# Interface mutations in a minibinder against protochlorophyllide oxidoreductase

The binder covers an exposed β-strand of protochlorophyllide oxidoreductase from Chlorobiales, together with the helices and loops on either side. This surface offers backbone groups for strand pairing and a mix of charged and nonpolar side chains. All structures and binding effects described here are computed, and none has been measured.

Target sequence: MKAIILYDALTTGGTTDRIIDTIGQTLVERGFYVEKAKTPPRADYSFLEEFDVVILGTPIYNLAMSPNFTGALNQSNLLEKAKNKLVAFFMVFGGPELTAQFLYRPQLSLRLLNHQVIAEKLFGLTERNNPQAPVDFANEIYRKATAILQKNVA

Starting sequence of the 75-residue minibinder: DPIFLTVSLEDLNSDGDWEPVWSVILLIEEPGAEFIIENKPDYKSETGEARIVFTNDSDVPLDIEAEVEIEVVDQ

Modelled complex:
Amino acid sequence: MKAIILYDALTTGGTTDRIIDTIGQTLVERGFYVEKAKTPPRADYSFLEEFDVVILGTPIYNLAMSPNFTGALNQSNLLEKAKNKLVAFFMVFGGPELTAQFLYRPQLSLRLLNHQVIAEKLFGLTERNNPQAPVDFANEIYRKATAILQKNVA
Amino acid sequence: DPIFLTVSLEDLNSDGDWEPVWSVILLIEEPGAEFIIENKPDYKSETGEARIVFTNDSDVPLDIEAEVEIEVVDQ
Repeated sequence: MKAIILYDALTTGGTTDRIIDTIGQTLVERGFYVEKAKTPPRADYSFLEEFDVVILGTPIYNLAMSPNFTGALNQSNLLEKAKNKLVAFFMVFGGPELTAQFLYRPQLSLRLLNHQVIAEKLFGLTERNNPQAPVDFANEIYRKATAILQKNVA
Repeated sequence: DPIFLTVSLEDLNSDGDWEPVWSVILLIEEPGAEFIIENKPDYKSETGEARIVFTNDSDVPLDIEAEVEIEVVDQ
């Protein structure tokens, strides 16, 4: 199976990058081929045809998803090209996860109502520094994706 | 211990900083790996300068030898 993590991050080497790397490494250990790429707003996302699983990740800046990530959702073919894929998403922020369910999560989830979302994770105050949290998220993606795409040899 | 190697394409921006734009995460189980780096998404580098970075994500020192073949493809 092939997965790609499409993300934005303001800084290199920060919390978002560590979460992404842990997700990717966990999936690679499970046998996935994994790429990660940033999300420019005017790019062509037709390359998603090569992937089975699309993992969308964004930090929250000023109560909103990052500008580049939002631009990719609004000004590119990303959502169109993800429509026949298994989708997972996560957010990284400094506040309580419960509050984010009402303030941040809908900013992305409402754009994904017609997509097959298999996993979601909010990395806020309690989860963003928990090294097991991104491992658990990746393992959920692995279990769900395997169960759905498993026309495996029996 | 798993040995992770990340291979990244980085672009030089107009502020003089290298930004990673694409990466593949590899679990190294044996010597020798071959992969194709493509411009995904279709980035327009501000300066036209790019580099390939190998990051050792393991606790074990690695000696890396790479052969790079570059193909310019018109779109």

In the starting model, V21, S23 and I25 on the binder's second strand form backbone hydrogen bonds with target K38, K36 and V34, respectively. Binder F4, on the first strand, rests against target Q25 and E29, while a binder loop reaches target F47 and E50. Each variant is made from and compared with the baseline, the best design up to that point.

## The first and second strands

P20A+V21G is a far poorer predicted binder than the starting design. Binder P20 only grazes target T12 and K38, while V21 pairs with the K38 backbone. The variant cannot be placed reliably, so its contacts are unknown. Replacing a rigid proline and a strand-favoring valine together may loosen this end of the second strand.

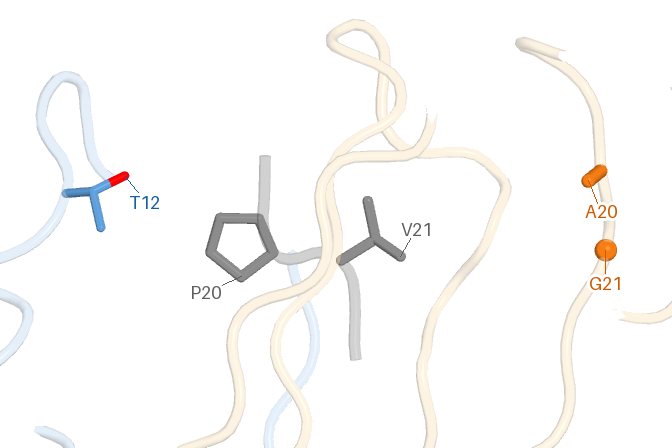
V21G and P20A near target T12, with the variant laid onto the earlier pose, old side chains in gray, new ones in orange and target residues in blue. Throughout, dashed lines are the polar contacts of just the one model drawn; some don't hold up in repeat predictions, and the text doesn't count them.

T6D+L12E is predicted to improve binding and becomes the baseline. On the first strand, threonine 6 scarcely reaches target K36, whereas aspartate forms a salt bridge with it, despite lying near the like-charged target D21. Binder I25 also gains contact with K36, and binder K40 loses its bridge to target E35. Position 12 makes no lasting contact before or after, so D6 is the likelier contributor, although neither mutation is tested alone.

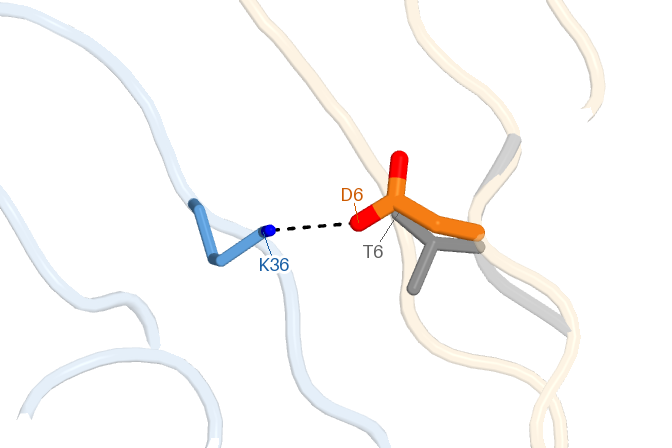
T6D beside target K36.

P2K+W22K is inferior by the score. Lysine at binder loop position 2 keeps proline's contact with target E29 and adds a salt bridge. On the second strand, K22 exchanges tryptophan's hydrogen bond to target E35 for a salt bridge and also lies against target A37 and F47. These gains do not explain the decline, although exposed ion pairs often return little once the cost of shedding water is paid.

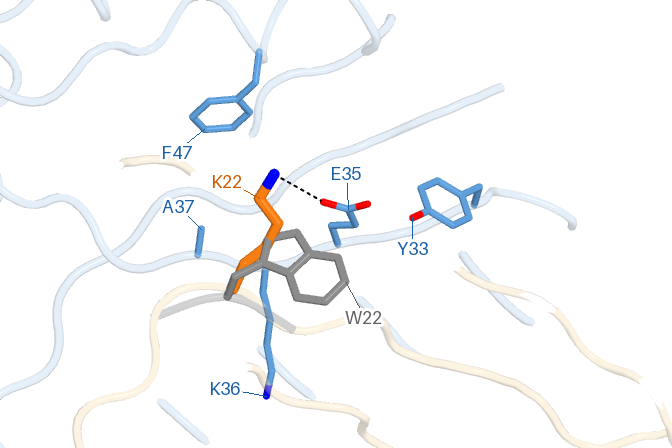
W22K with target Y33, E35, K36, A37 and F47.

V24I+L27R is predicted to impair binding. Isoleucine 24 sits against target Y33 and E35, as valine does. Farther along the second strand, L27 only brushes target V28 and E29, while arginine leans on V28 and hydrogen-bonds to the E29 backbone. The contacts show no clear cause for the loss.

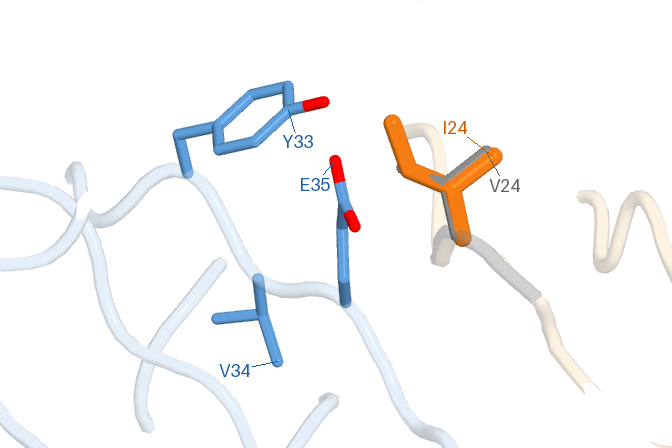
V24I with target Y33, V34 and E35.

F4L+S23D gives a poorer predicted binder. The binder's F4 ring spans Q25, V28 and E29 on a target helix, but leucine reaches only Q25. Binder D23 keeps the backbone pairing with target K36 and adds packing and a salt bridge there. Reduced coverage of the helix, or aspartate's low preference for strands, may outweigh that gain.

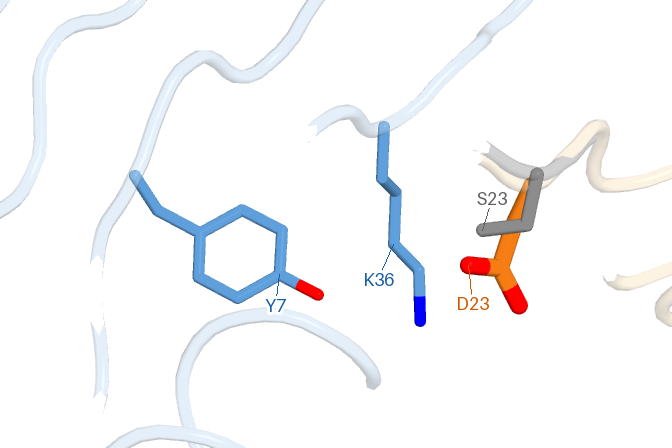
S23D with target Y7 and K36.

## The strands and neighboring loops

V24I+D42N leaves predicted binding about the same, and the baseline is retained. Binder I24 again preserves the contacts with target Y33 and E35. In the loop, N42 removes a negative charge near target D44 but forms no persistent contact. Isoleucine thus appears tolerable, which points to L27R in the earlier decline, unless D42N masks a cost here.

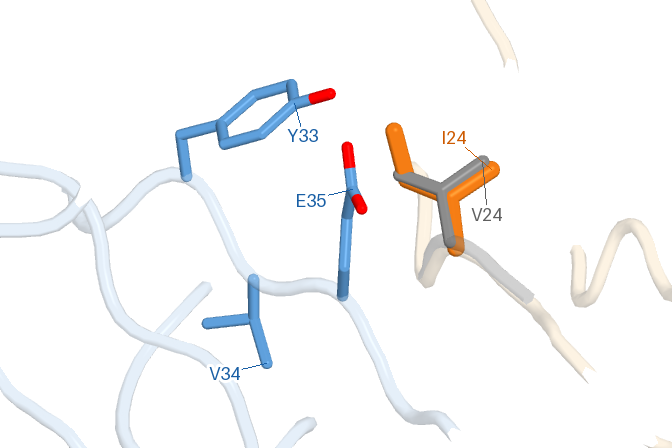
V24I beside target residues Y33, V34 and E35.

P20A+L27A is far inferior by the score. Both second-strand residues are marginal to the baseline interface, with P20 skimming target Y7 and K38, and L27 skimming target V28 and E29. No dependable binding pose emerges for the variant. Such light contacts hardly account for so large a loss, and the recurrence of P20A suggests that proline helps shape the strand.

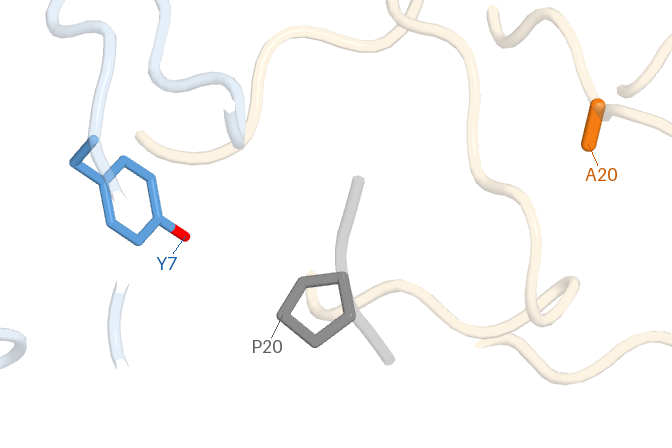
P20A near target Y7, with the variant laid onto the earlier pose.

P20V+K40R is a poorer predicted binder. Valine 20 stays as marginal to target Y7 and K38 as proline. Binder K40 has no stable partner in this baseline, whereas arginine bridges to target E35 and E50 but also approaches the positive target K2. That repulsion or the loss of proline could outweigh the new bridges.

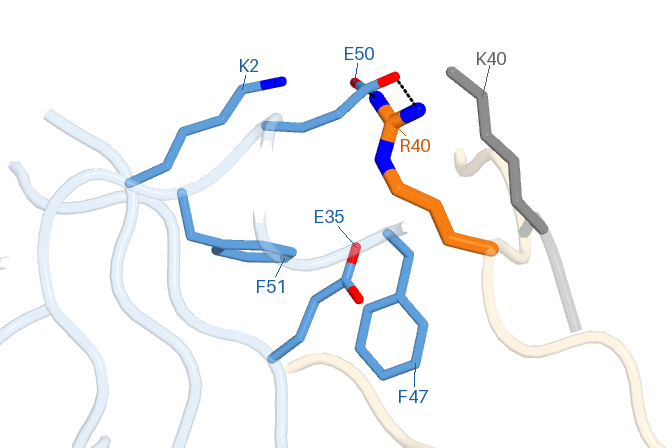
K40R with target K2, E35, F47, E50 and F51.

P2N+K40N is about level by the score and is not carried forward. Binder N2 maintains contact with target E29 and adds a hydrogen bond, while N40, replacing an unengaged lysine, just reaches target D44 and F47. Binder W22 shifts its packing from target E35 to A37 and F47. Both loop positions seem able to accept a neutral polar residue.

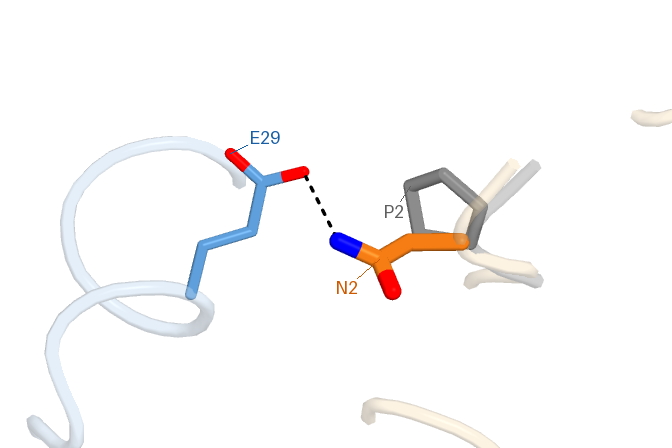
P2N beside target E29.

## Along the paired strand

D6E+S23V is predicted to impair binding. Binder E6 reproduces aspartate's bridge to target K36 and its proximity to target D21. Binder V23 keeps the backbone pairing and presses against K36, while binder I25 loses its contact with that lysine. The larger side chains may disturb the fit around K36.

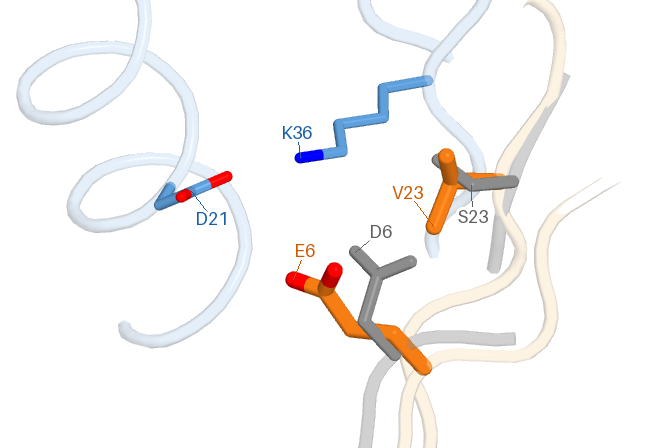
S23V and D6E with target D21 and K36.

V24A+D42M is inferior by the score. Alanine 24 is too short to maintain valine's packing against target Y33 and E35, and nearby binder W22 loses both its hydrogen bond and its packing with E35. Methionine 42 removes the charge near target D44 without finding a partner. Thinner coverage of the target strand is the most plausible cause.

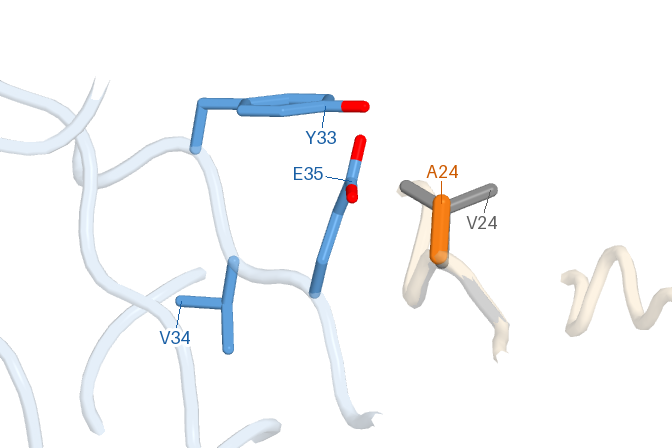
V24A with target Y33, V34 and E35.

D6T+V21K is a comparable predicted binder, so the baseline stands. Lysine 21 retains valine's hydrogen bond to target K38, as expected for a backbone interaction. Threonine 6 gives up the bridge to target K36 and the repulsion from target D21, while binder K40 regains its bridge to target E35. Either the benefit of D6 is modest or the other changes compensate.

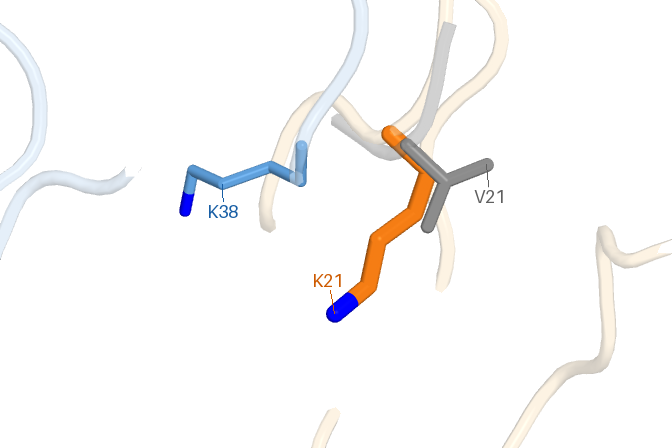
V21K beside target K38.

## The contacts on either side of the target strand

N39R+P41L is predicted to improve binding greatly and becomes the baseline, with T6D+L12E retained. Neither original loop residue holds a steady contact in the preceding baseline. Binder R39 now forms salt bridges with target E35 and E50 and lies against target F47 and F51, while L41 also meets F47. Binder D42 gains contact with target A43 and a hydrogen bond to the backbone of target D44. Arginine probably suits this patch because it can pair with acids while resting on aromatic rings, though the two mutations are not separated here.

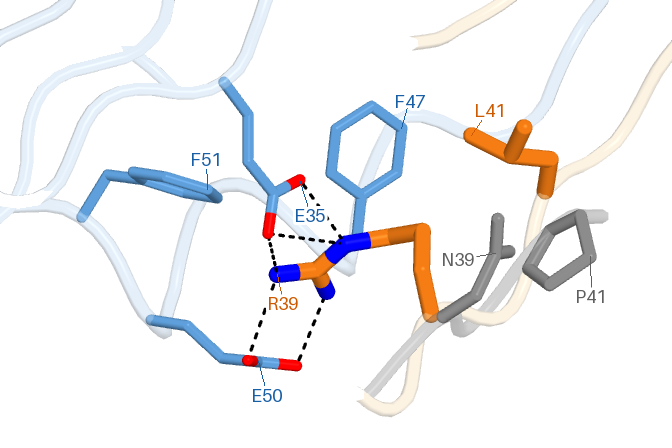
N39R and P41L with target E35, F47, E50 and F51.

V21Y+I25S is a far poorer predicted binder than the new baseline. Tyrosine 21 preserves the backbone bond to target K38. Binder I25 fits against target G24, V28 and K36 and pairs with the backbone of target V34, but serine replaces all of this with a hydrogen bond to K36. The loss of both nonpolar packing and strand pairing at position 25 is the likely cause.

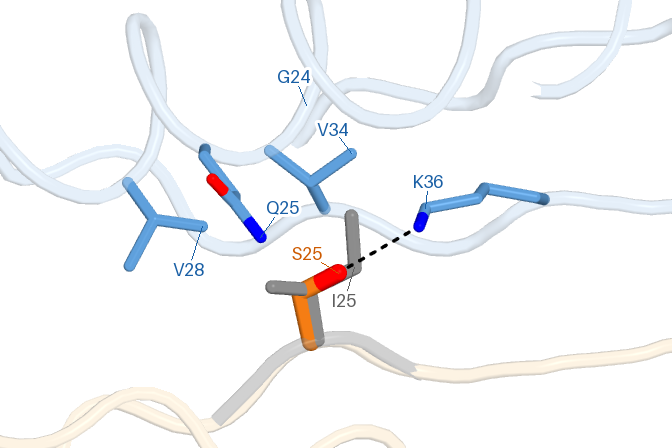
I25S with target G24, Q25, V28, V34 and K36.

D6T+R39G is inferior by the score. Glycine 39 forfeits arginine's salt bridges and aromatic contacts, keeping only a faint touch on target E35, and threonine 6 loses the bridge to target K36. Binder K40 picks up target E50. Because D6T appears earlier in a neutral variant, removal of R39 probably accounts for much of the decline.

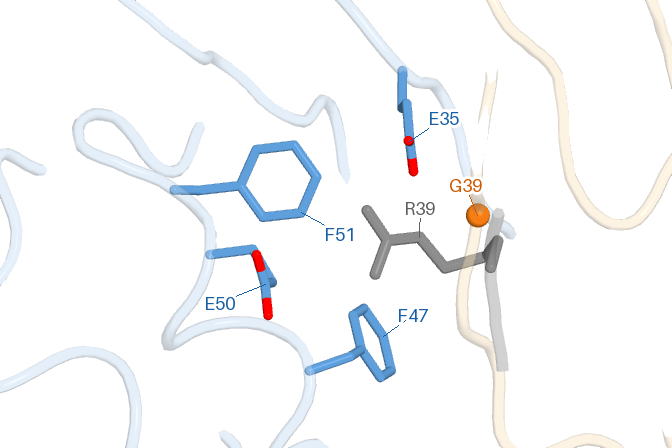
R39G with target E35, F47, E50 and F51.

P2R+S23E is predicted to impair binding. Arginine 2 trades proline's packing against target E29 for a salt bridge. Glutamate 23 keeps the backbone pairing and replaces serine's additional hydrogen bond to target K36 with packing and a salt bridge. However, it lies near target D21, and binder D6 loses its own bridge to K36. The two binder acids may be competing for the same lysine.

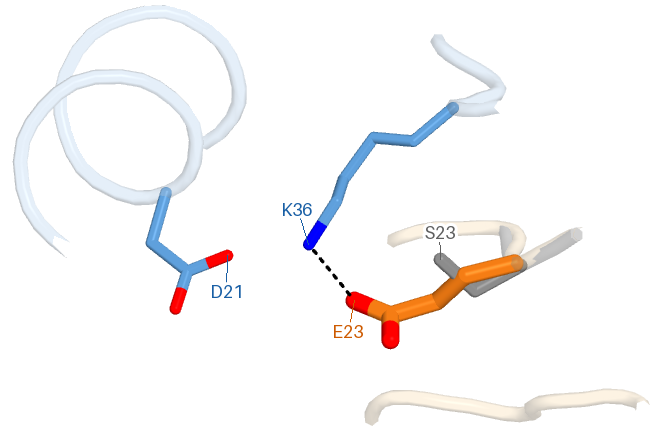
S23E with target D21 and K36.

## The whole interface

The best design overall carries T6D+L12E+N39R+P41L. It is a far better predicted binder than the starting design, and its interface is modelled with confidence.

Final sequence: DPIFLDVSLEDENSDGDWEPVWSVILLIEEPGAEFIIERKLDYKSETGEARIVFTNDSDVPLDIEAEVEIEVVDQ

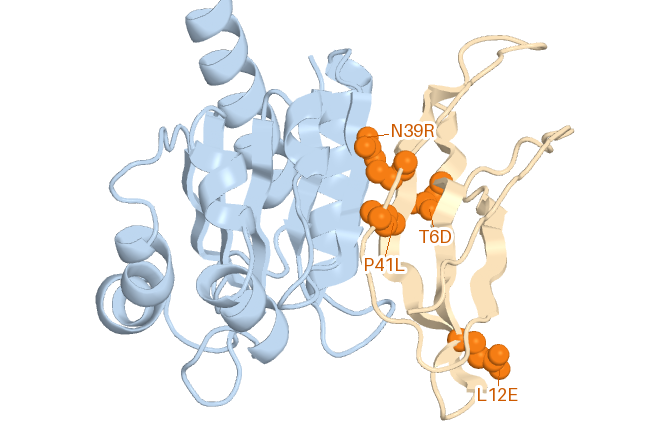
The final complex, with the target in pale blue, the binder in pale orange and side chains that differ from the start as orange spheres.

The predictions favor a binder strand that pairs through positions 21, 23 and 25 with target K38, K36 and V34. Since every variant combines mutations, preferences at single positions are inferences. Along this strand they point to proline at 20, tryptophan at 22, a small serine at 23, and branched nonpolar residues at 24 and 25. On one side, an aromatic residue at binder position 4 covers the target helix, and aspartate at 6 may help by pairing with target K36. On the other, the largest predicted gain comes from arginine at 39 together with leucine at 41, which match the acidic and aromatic patch of target E35, E50, F47 and F51.

The predictions disfavor making the paired strand more flexible, shrinking the nonpolar side chains at binder positions 4, 24 and 25, and adding acid or bulk around target K36. They also give little support to adding salt bridges wherever possible, as variants that introduce them through mutations at binder positions 2, 22, 23 and 40 are all poorer predicted binders.